The target is AaxB, a bacterial pyruvoyl-dependent arginine decarboxylase, an enzyme that converts arginine to agmatine. The site is mostly β-strand, bordered by loops and a stretch of helix.

Target sequence, possibly a single domain of the protein: MKITVSCGSGVAPTVVAAYDAALCAAGIGDQNLVCLSSVIPPGSHVELATPKFGDDEIGNRLYCVLARADATELEPDAWAALAWVQDNLGRGLFAETSATDEEAARLTAIESLHAMTQHRPDWRWSEPQVQTNGVTFAGTHACSVVVASYETIPWQQPPTR

Starting design, a 91-residue minibinder: MKELKIGIKPGMSPEEIREAAREVYEVLKEEGFEGILVSKTRPPNSKIVPIVAEATLNGKRRKYVLNKDGKLREIPLEIVLPLDLLALVDQ

On the target, the strand from Gln129 to Thr136 offers backbone hydrogen bonds. Asp77 and Glu102 supply negative charge, Arg106 supplies positive charge, and Val11, Leu48, Trp79 and Trp84 offer nonpolar surface. The binder pairs its first strand with that target strand and adds contacts from its helices and loops.

All structures and binding changes here are computed predictions, and none is confirmed by measurement. Each candidate is made from the best design so far, called the template, and compared with it. Edits always refer to the binder.

## Candidate 1: position 81

The edit p.Leu81Asn replaces a loop leucine that rests against the target's Ala49. Were the binder to take it on, the predicted result would be an improvement in binding.

Asn81 donates a hydrogen bond to the backbone of target Leu48. The binder's Arg42 also gains a backbone hydrogen bond with target Thr132, and its Pro44 reaches target Gln129 and Val130. An amide can satisfy a backbone group as leucine cannot, which probably helps seat this end of the interface. This candidate becomes the template.

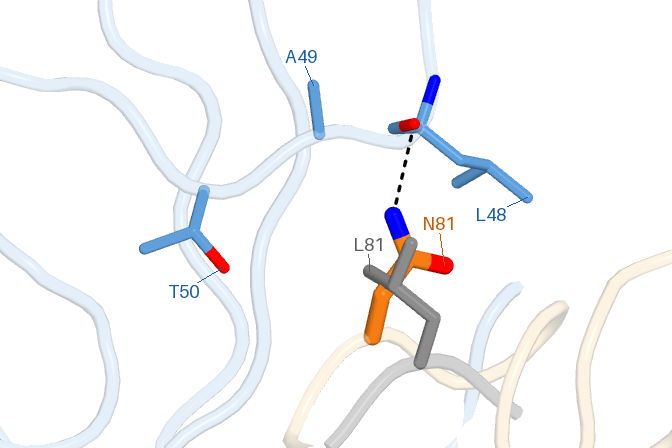
The edit p.Leu81Asn near target Leu48, Ala49 and Thr50, with the old side chain gray, the new one orange and target residues blue. Each close-up shows one of several predicted models, with close polar atoms joined by dashes; the text goes by what most predictions agree on, which may be fewer bonds.

## Candidate 2: positions 40 and 83

Here p.Lys40Gln accompanies p.Leu83Ser. Lys40, on the first strand, forms a salt bridge with target Asp77, hydrogen bonds to Thr136 and lies against Trp79, Gly134 and Val135. Leu83, in the second helix, touches target Leu48. The pair is worth a look, because it is predicted to impair binding severely.

Gln40 keeps only the Trp79 contact and a backbone hydrogen bond to Gly134, while Ser83 has no lasting partner. Losing either the charge pair or the nonpolar contact could be responsible. The template stays.

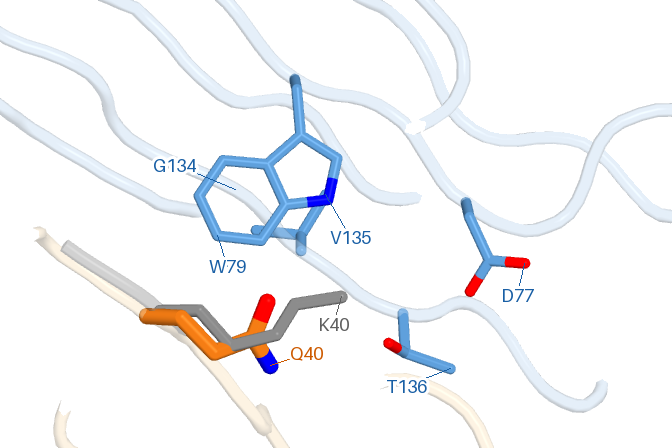
The edit p.Lys40Gln with target Asp77, Trp79, Gly134, Val135 and Thr136.

## Candidate 3: positions 37 and 44

This candidate combines p.Leu37Tyr and p.Pro44Val. Strand residue Leu37 covers target Ser9, Gly10 and Val11, and loop residue Pro44 meets target Leu48 and Gln129 through Gln131. The binder bearing both edits is expected to engage the target far less tightly than the template does.

No reliable bound structure emerges, so new contacts cannot be assigned. Tyrosine may be too large for its spot, or valine may change the loop's shape. Neither edit is kept.

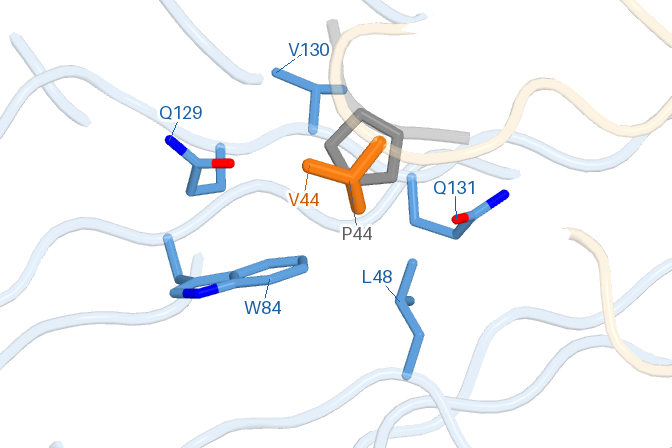
The edit p.Pro44Val with target Leu48, Trp84, Gln129, Val130 and Gln131.

## Candidate 4: position 36

The edit p.Ile36Gln changes a loop residue that only grazes target Val11 and Ala138. Were the binder to adopt it, the computed result would be a loss of binding.

Gln36 is just as peripheral, though the binder's Pro14 leaves target Asp101. The contacts explain little here; isoleucine may help support the binder's own fold. The template keeps Ile36.

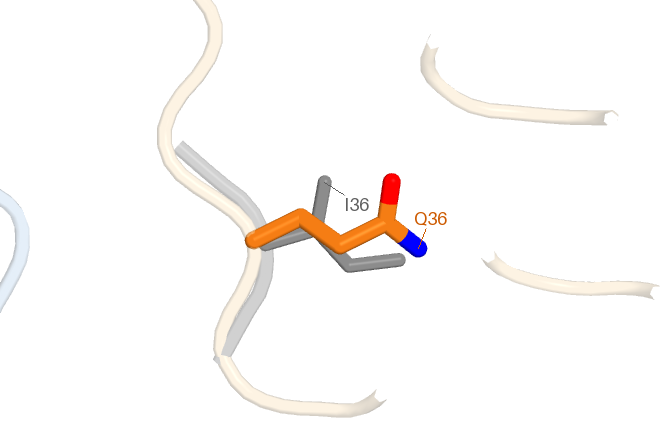
The edit p.Ile36Gln, with no target residue near enough to be drawn.

## Candidate 5: positions 40 and 49

Next come p.Lys40Trp and p.Val49Arg. Both original residues touch target Trp79, Val49 from a loop, and Lys40 also pairs with target Asp77. The combination deserves a look, because it sharply weakens predicted binding.

The modelled complex is too uncertain to read. Two bulky side chains may crowd Trp79, and tryptophan cannot form lysine's salt bridge, but the effects cannot be separated. Both edits are dropped.

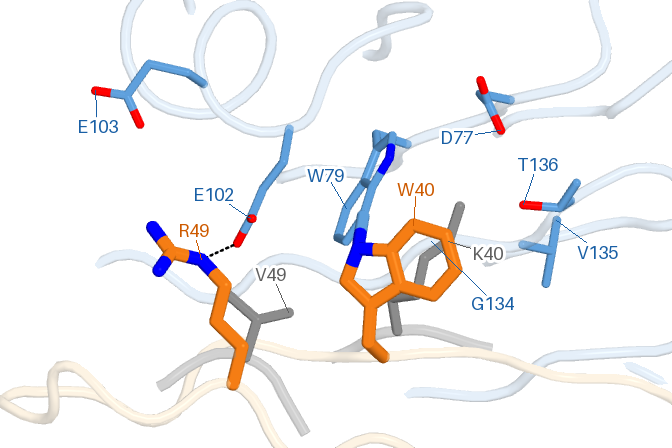
The edits p.Lys40Trp and p.Val49Arg with target Asp77, Trp79, Glu102, Glu103, Gly134, Val135 and Thr136.

## Candidate 6: position 49

The single edit p.Val49Tyr puts an aromatic ring in place of the valine touching target Trp79. This binder is predicted to engage the target less tightly than the template does.

Tyr49 keeps that contact and adds a hydrogen bond to target Glu102. Meanwhile, the binder's Thr41 switches hydrogen-bond partners and its Pro14 loses target Asp101. The larger residue may shift the binder enough to outweigh its extra contacts. The template is unchanged.

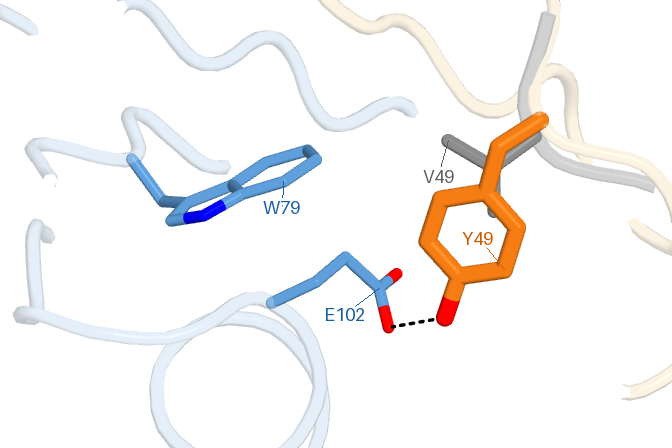
The edit p.Val49Tyr with target Trp79 and Glu102.

## Candidate 7: position 49

With p.Val49Met, the same valine against target Trp79 becomes a long, flexible side chain. Were the binder to accept this edit, the expected result would be weaker binding.

Met49 touches target Trp79 and Glu102, but the binder's Lys40 no longer packs against target Gly134, and Pro14 again loses Asp101. Taken with tyrosine, this suggests that the position suits a compact residue. Methionine is not kept.

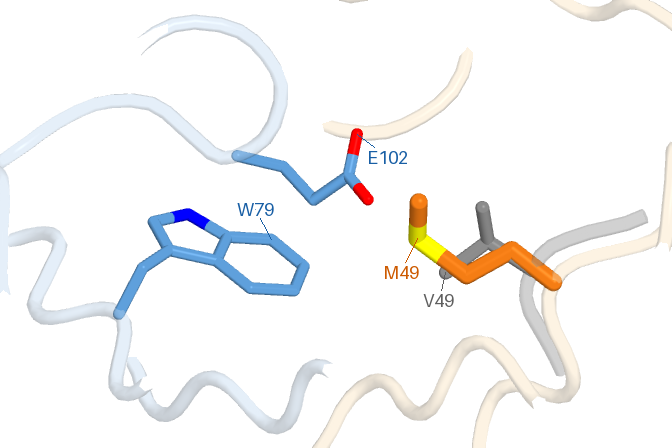
The edit p.Val49Met with target Trp79 and Glu102.

## Candidate 8: position 44

The edit p.Pro44Phe replaces the loop proline lying against target Leu48, Gln129, Val130 and Gln131. It merits a look, because it leaves predicted binding about where it was.

Phe44 contacts target Leu48, Trp84 and Gln129, and its backbone hydrogen bonds to Arg106 and Gln131. However, the backbone bond from binder Arg42 to target Thr132 disappears, as does the Pro14 contact. Gains and losses appear to cancel, and proline is evidently not essential. The template stays.

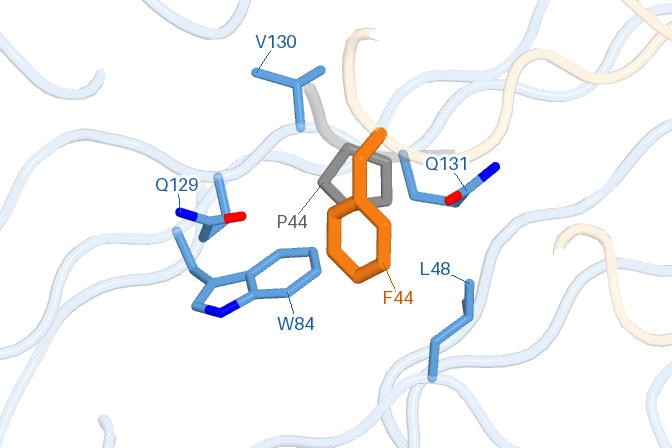
The edit p.Pro44Phe with target Leu48, Trp84, Gln129, Val130 and Gln131.

## Candidate 9: positions 22 and 42

Here p.Arg22Phe joins p.Arg42Met. Arg22, in the first helix, has no regular target partner. Strand residue Arg42 forms a salt bridge with target Glu102, sits near the like-charged Arg106, and bonds through its backbone to Gln131 and Thr132. The binder bearing this pair is modelled to hold the target less tightly than the template does.

Met42 preserves the backbone bonds and still touches Glu102, without the salt bridge. Phe22 finds no partner. The lost charge pair may matter, but so may the new ring on the helix. Neither edit goes forward.

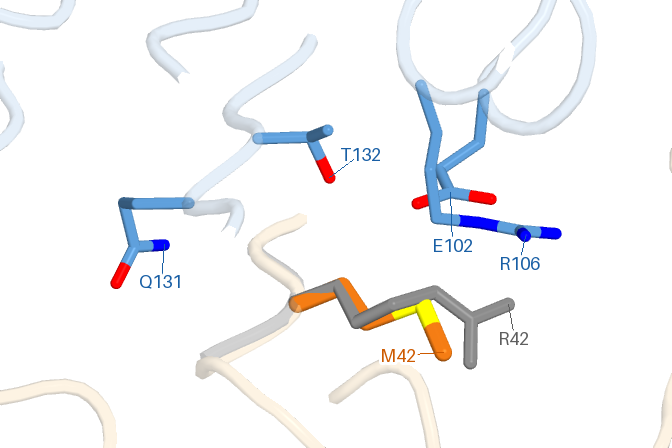
The edit p.Arg42Met with target Glu102, Arg106, Gln131 and Thr132.

## Candidate 10: positions 82 and 83

The edits p.Pro82Leu and p.Leu83Ile alter the start of the second helix, where Pro82 touches target Gln131 and Leu83 touches target Leu48. Were the binder to take on both, the predicted result would be a large loss of binding.

Leu82 scarcely reaches Gln131, Ile83 loses Leu48, and the hydrogen bond from binder Asn81 is gone. Proline suits a helix's first turn, and isoleucine branches closer to the backbone than leucine, so either edit could displace this segment. The template is retained.

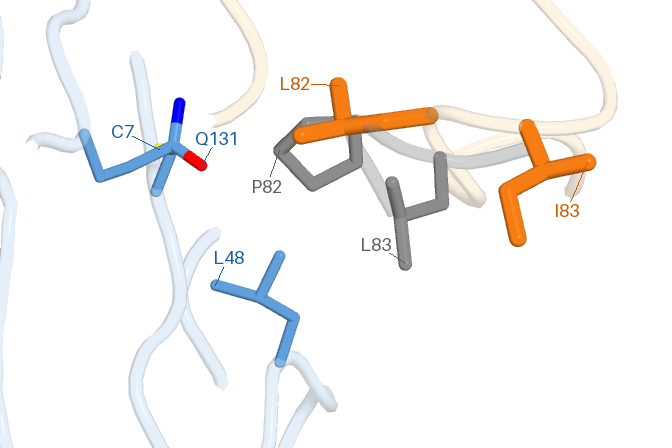
The edits p.Pro82Leu and p.Leu83Ile with target Cys7, Leu48 and Gln131.

## Candidate 11: positions 18 and 61

This candidate pairs p.Arg18Gln with p.Arg61His. Arg18, in the first helix, forms a salt bridge with target Asp77, whereas Arg61, on the third strand, makes no sustained target contact. The pair is worth examining, because it reduces computed binding.

Gln18 still touches Asp77 but has no charge to offer, and His61 stays out of the interface. The missing salt bridge is the likelier cause, though it is not tested alone. Both arginines remain.

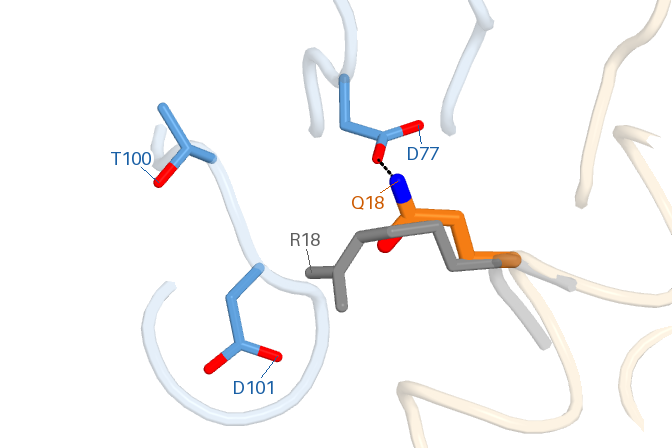
The edit p.Arg18Gln with target Asp77, Thr100 and Asp101.

## Candidate 12: positions 18 and 83

Now p.Arg18Met and p.Leu83Glu replace the arginine paired with target Asp77 and the leucine against target Leu48. This binder is predicted to engage the target much less tightly than the template does.

Met18 touches Asp77 without a salt bridge, Glu83 makes no stable contact, and binder Pro44 loses target Gln129 and Val130. A nonpolar residue now faces an acid, and an acid replaces a nonpolar contact; both mismatches plausibly contribute. The edits are discarded.

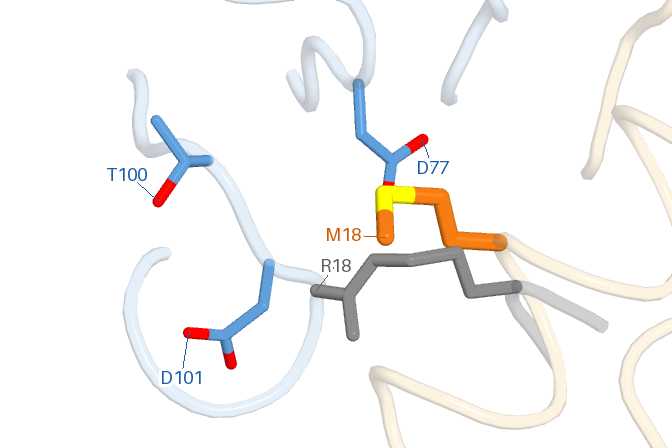
The edit p.Arg18Met with target Asp77, Thr100 and Asp101.

## Candidate 13: positions 49 and 88

The edit p.Val49Thr comes with p.Leu88Ala. Val49 rests on target Trp79, while Leu88, in the second helix, has no consistent target contact. Were the binder to adopt both, the expected result would be stronger binding.

Thr49 keeps the Trp79 contact, Ala88 remains uninvolved, and binder Arg42 now packs against target Arg106. Threonine is about valine's size, consistent with a preference for compact residues, but the contacts do not show which edit helps. Both enter the template.

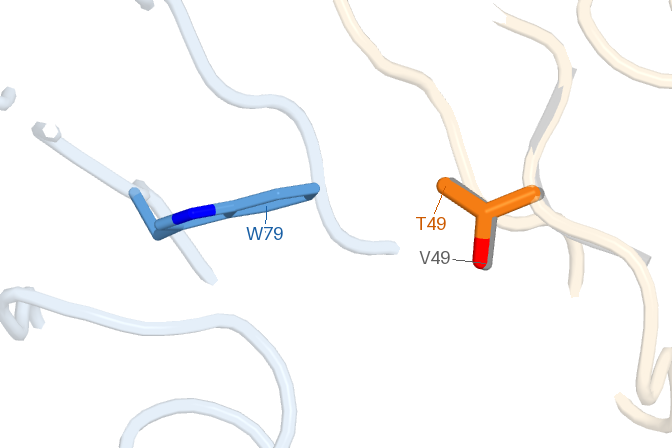
The edit p.Val49Thr with target Trp79.

## Candidate 14: positions 25 and 42

Here p.Tyr25Ile is combined with p.Arg42Gln. Tyr25, in the first helix, touches target Ala138, and Arg42 lies against target Glu102 and Arg106, forming a salt bridge with the former. The pair is instructive, because it hardly moves predicted binding.

Ile25 touches target Thr136 as well as Ala138, and binder Ala21 and Ile36 gain contacts with the same patch. Gln42 keeps the backbone bonds, losing both the salt bridge and the like-charge encounter. Those electrostatic changes may offset each other, or the added packing may compensate. The template stands.

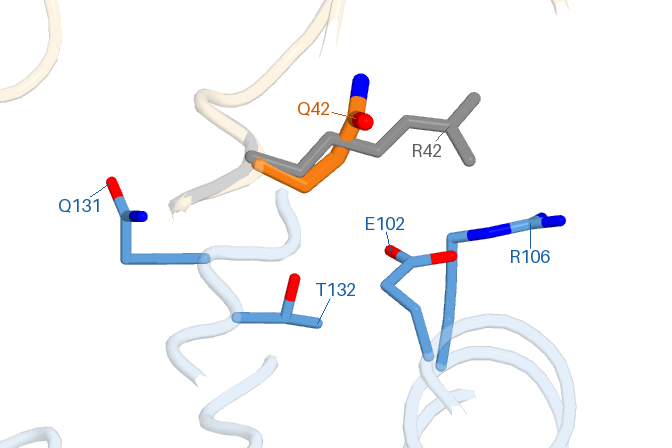
The edit p.Arg42Gln with target Glu102, Arg106, Gln131 and Thr132.

## Candidate 15: positions 26 and 50

The edits p.Glu26Arg and p.Pro50Val fall in the first helix and second strand, and neither original residue contacts the target consistently. The binder bearing both is predicted to engage the target more tightly than the template does.

The new residues also lack steady partners. Elsewhere, binder Pro44 gains target Trp84, while binder Ile17 loses target Trp79. Any benefit is presumably indirect, perhaps through surface charge or valine's preference for strands, and neither edit can be singled out. Both are carried forward.

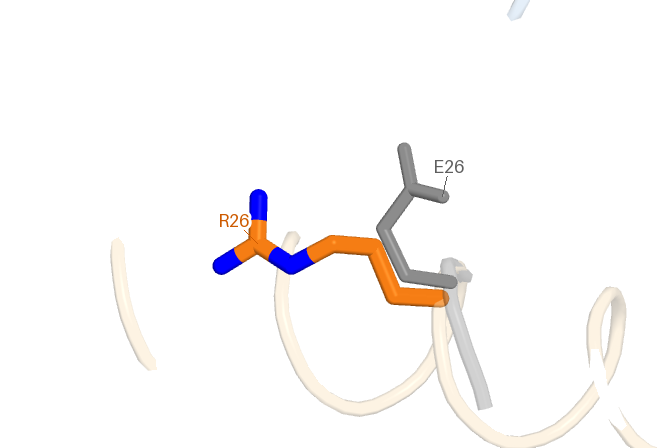
The edit p.Glu26Arg, with no target residue near enough to be drawn.

## The resulting design

Candidate 15 is the best overall, carrying p.Glu26Arg, p.Val49Thr, p.Pro50Val, p.Leu81Asn and p.Leu88Ala. Its interface is modelled with confidence, and its predicted binding is far better than the starting design's.

Final sequence: MKELKIGIKPGMSPEEIREAAREVYRVLKEEGFEGILVSKTRPPNSKITVIVAEATLNGKRRKYVLNKDGKLREIPLEIVNPLDLLAAVDQ

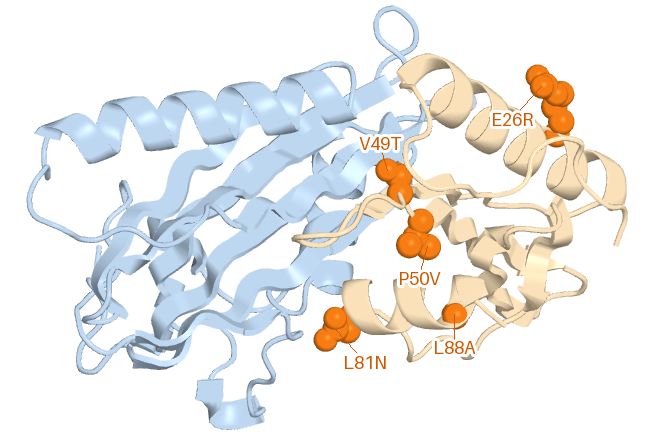
The final complex, with the target pale blue, the binder pale orange and side chains that differ from the start shown as orange spheres.

## What the target wants

The predictions favor a binder strand that pairs with the target's backbone at Thr132 and Gly134, with positive side chains at binder positions 18 and 40 facing target Asp77. They favor Asn81 for its hydrogen bond to the target's Leu48 backbone, and leucine at 83 against that same residue. Leu37 over target Ser9 to Val11, Pro82 against target Gln131 and Ile36 also seem worth keeping. Of these, only positions 36 and 81 are tested alone.

Binder position 49 appears to need a compact residue, threonine or valine, against target Trp79. Position 44 accepts proline or phenylalanine, and position 42 accepts glutamine in place of arginine, at least alongside Ile25.

The predictions argue against bulk at 49, against removing the charges that face Asp77, and against disturbing the start of the binder's second helix.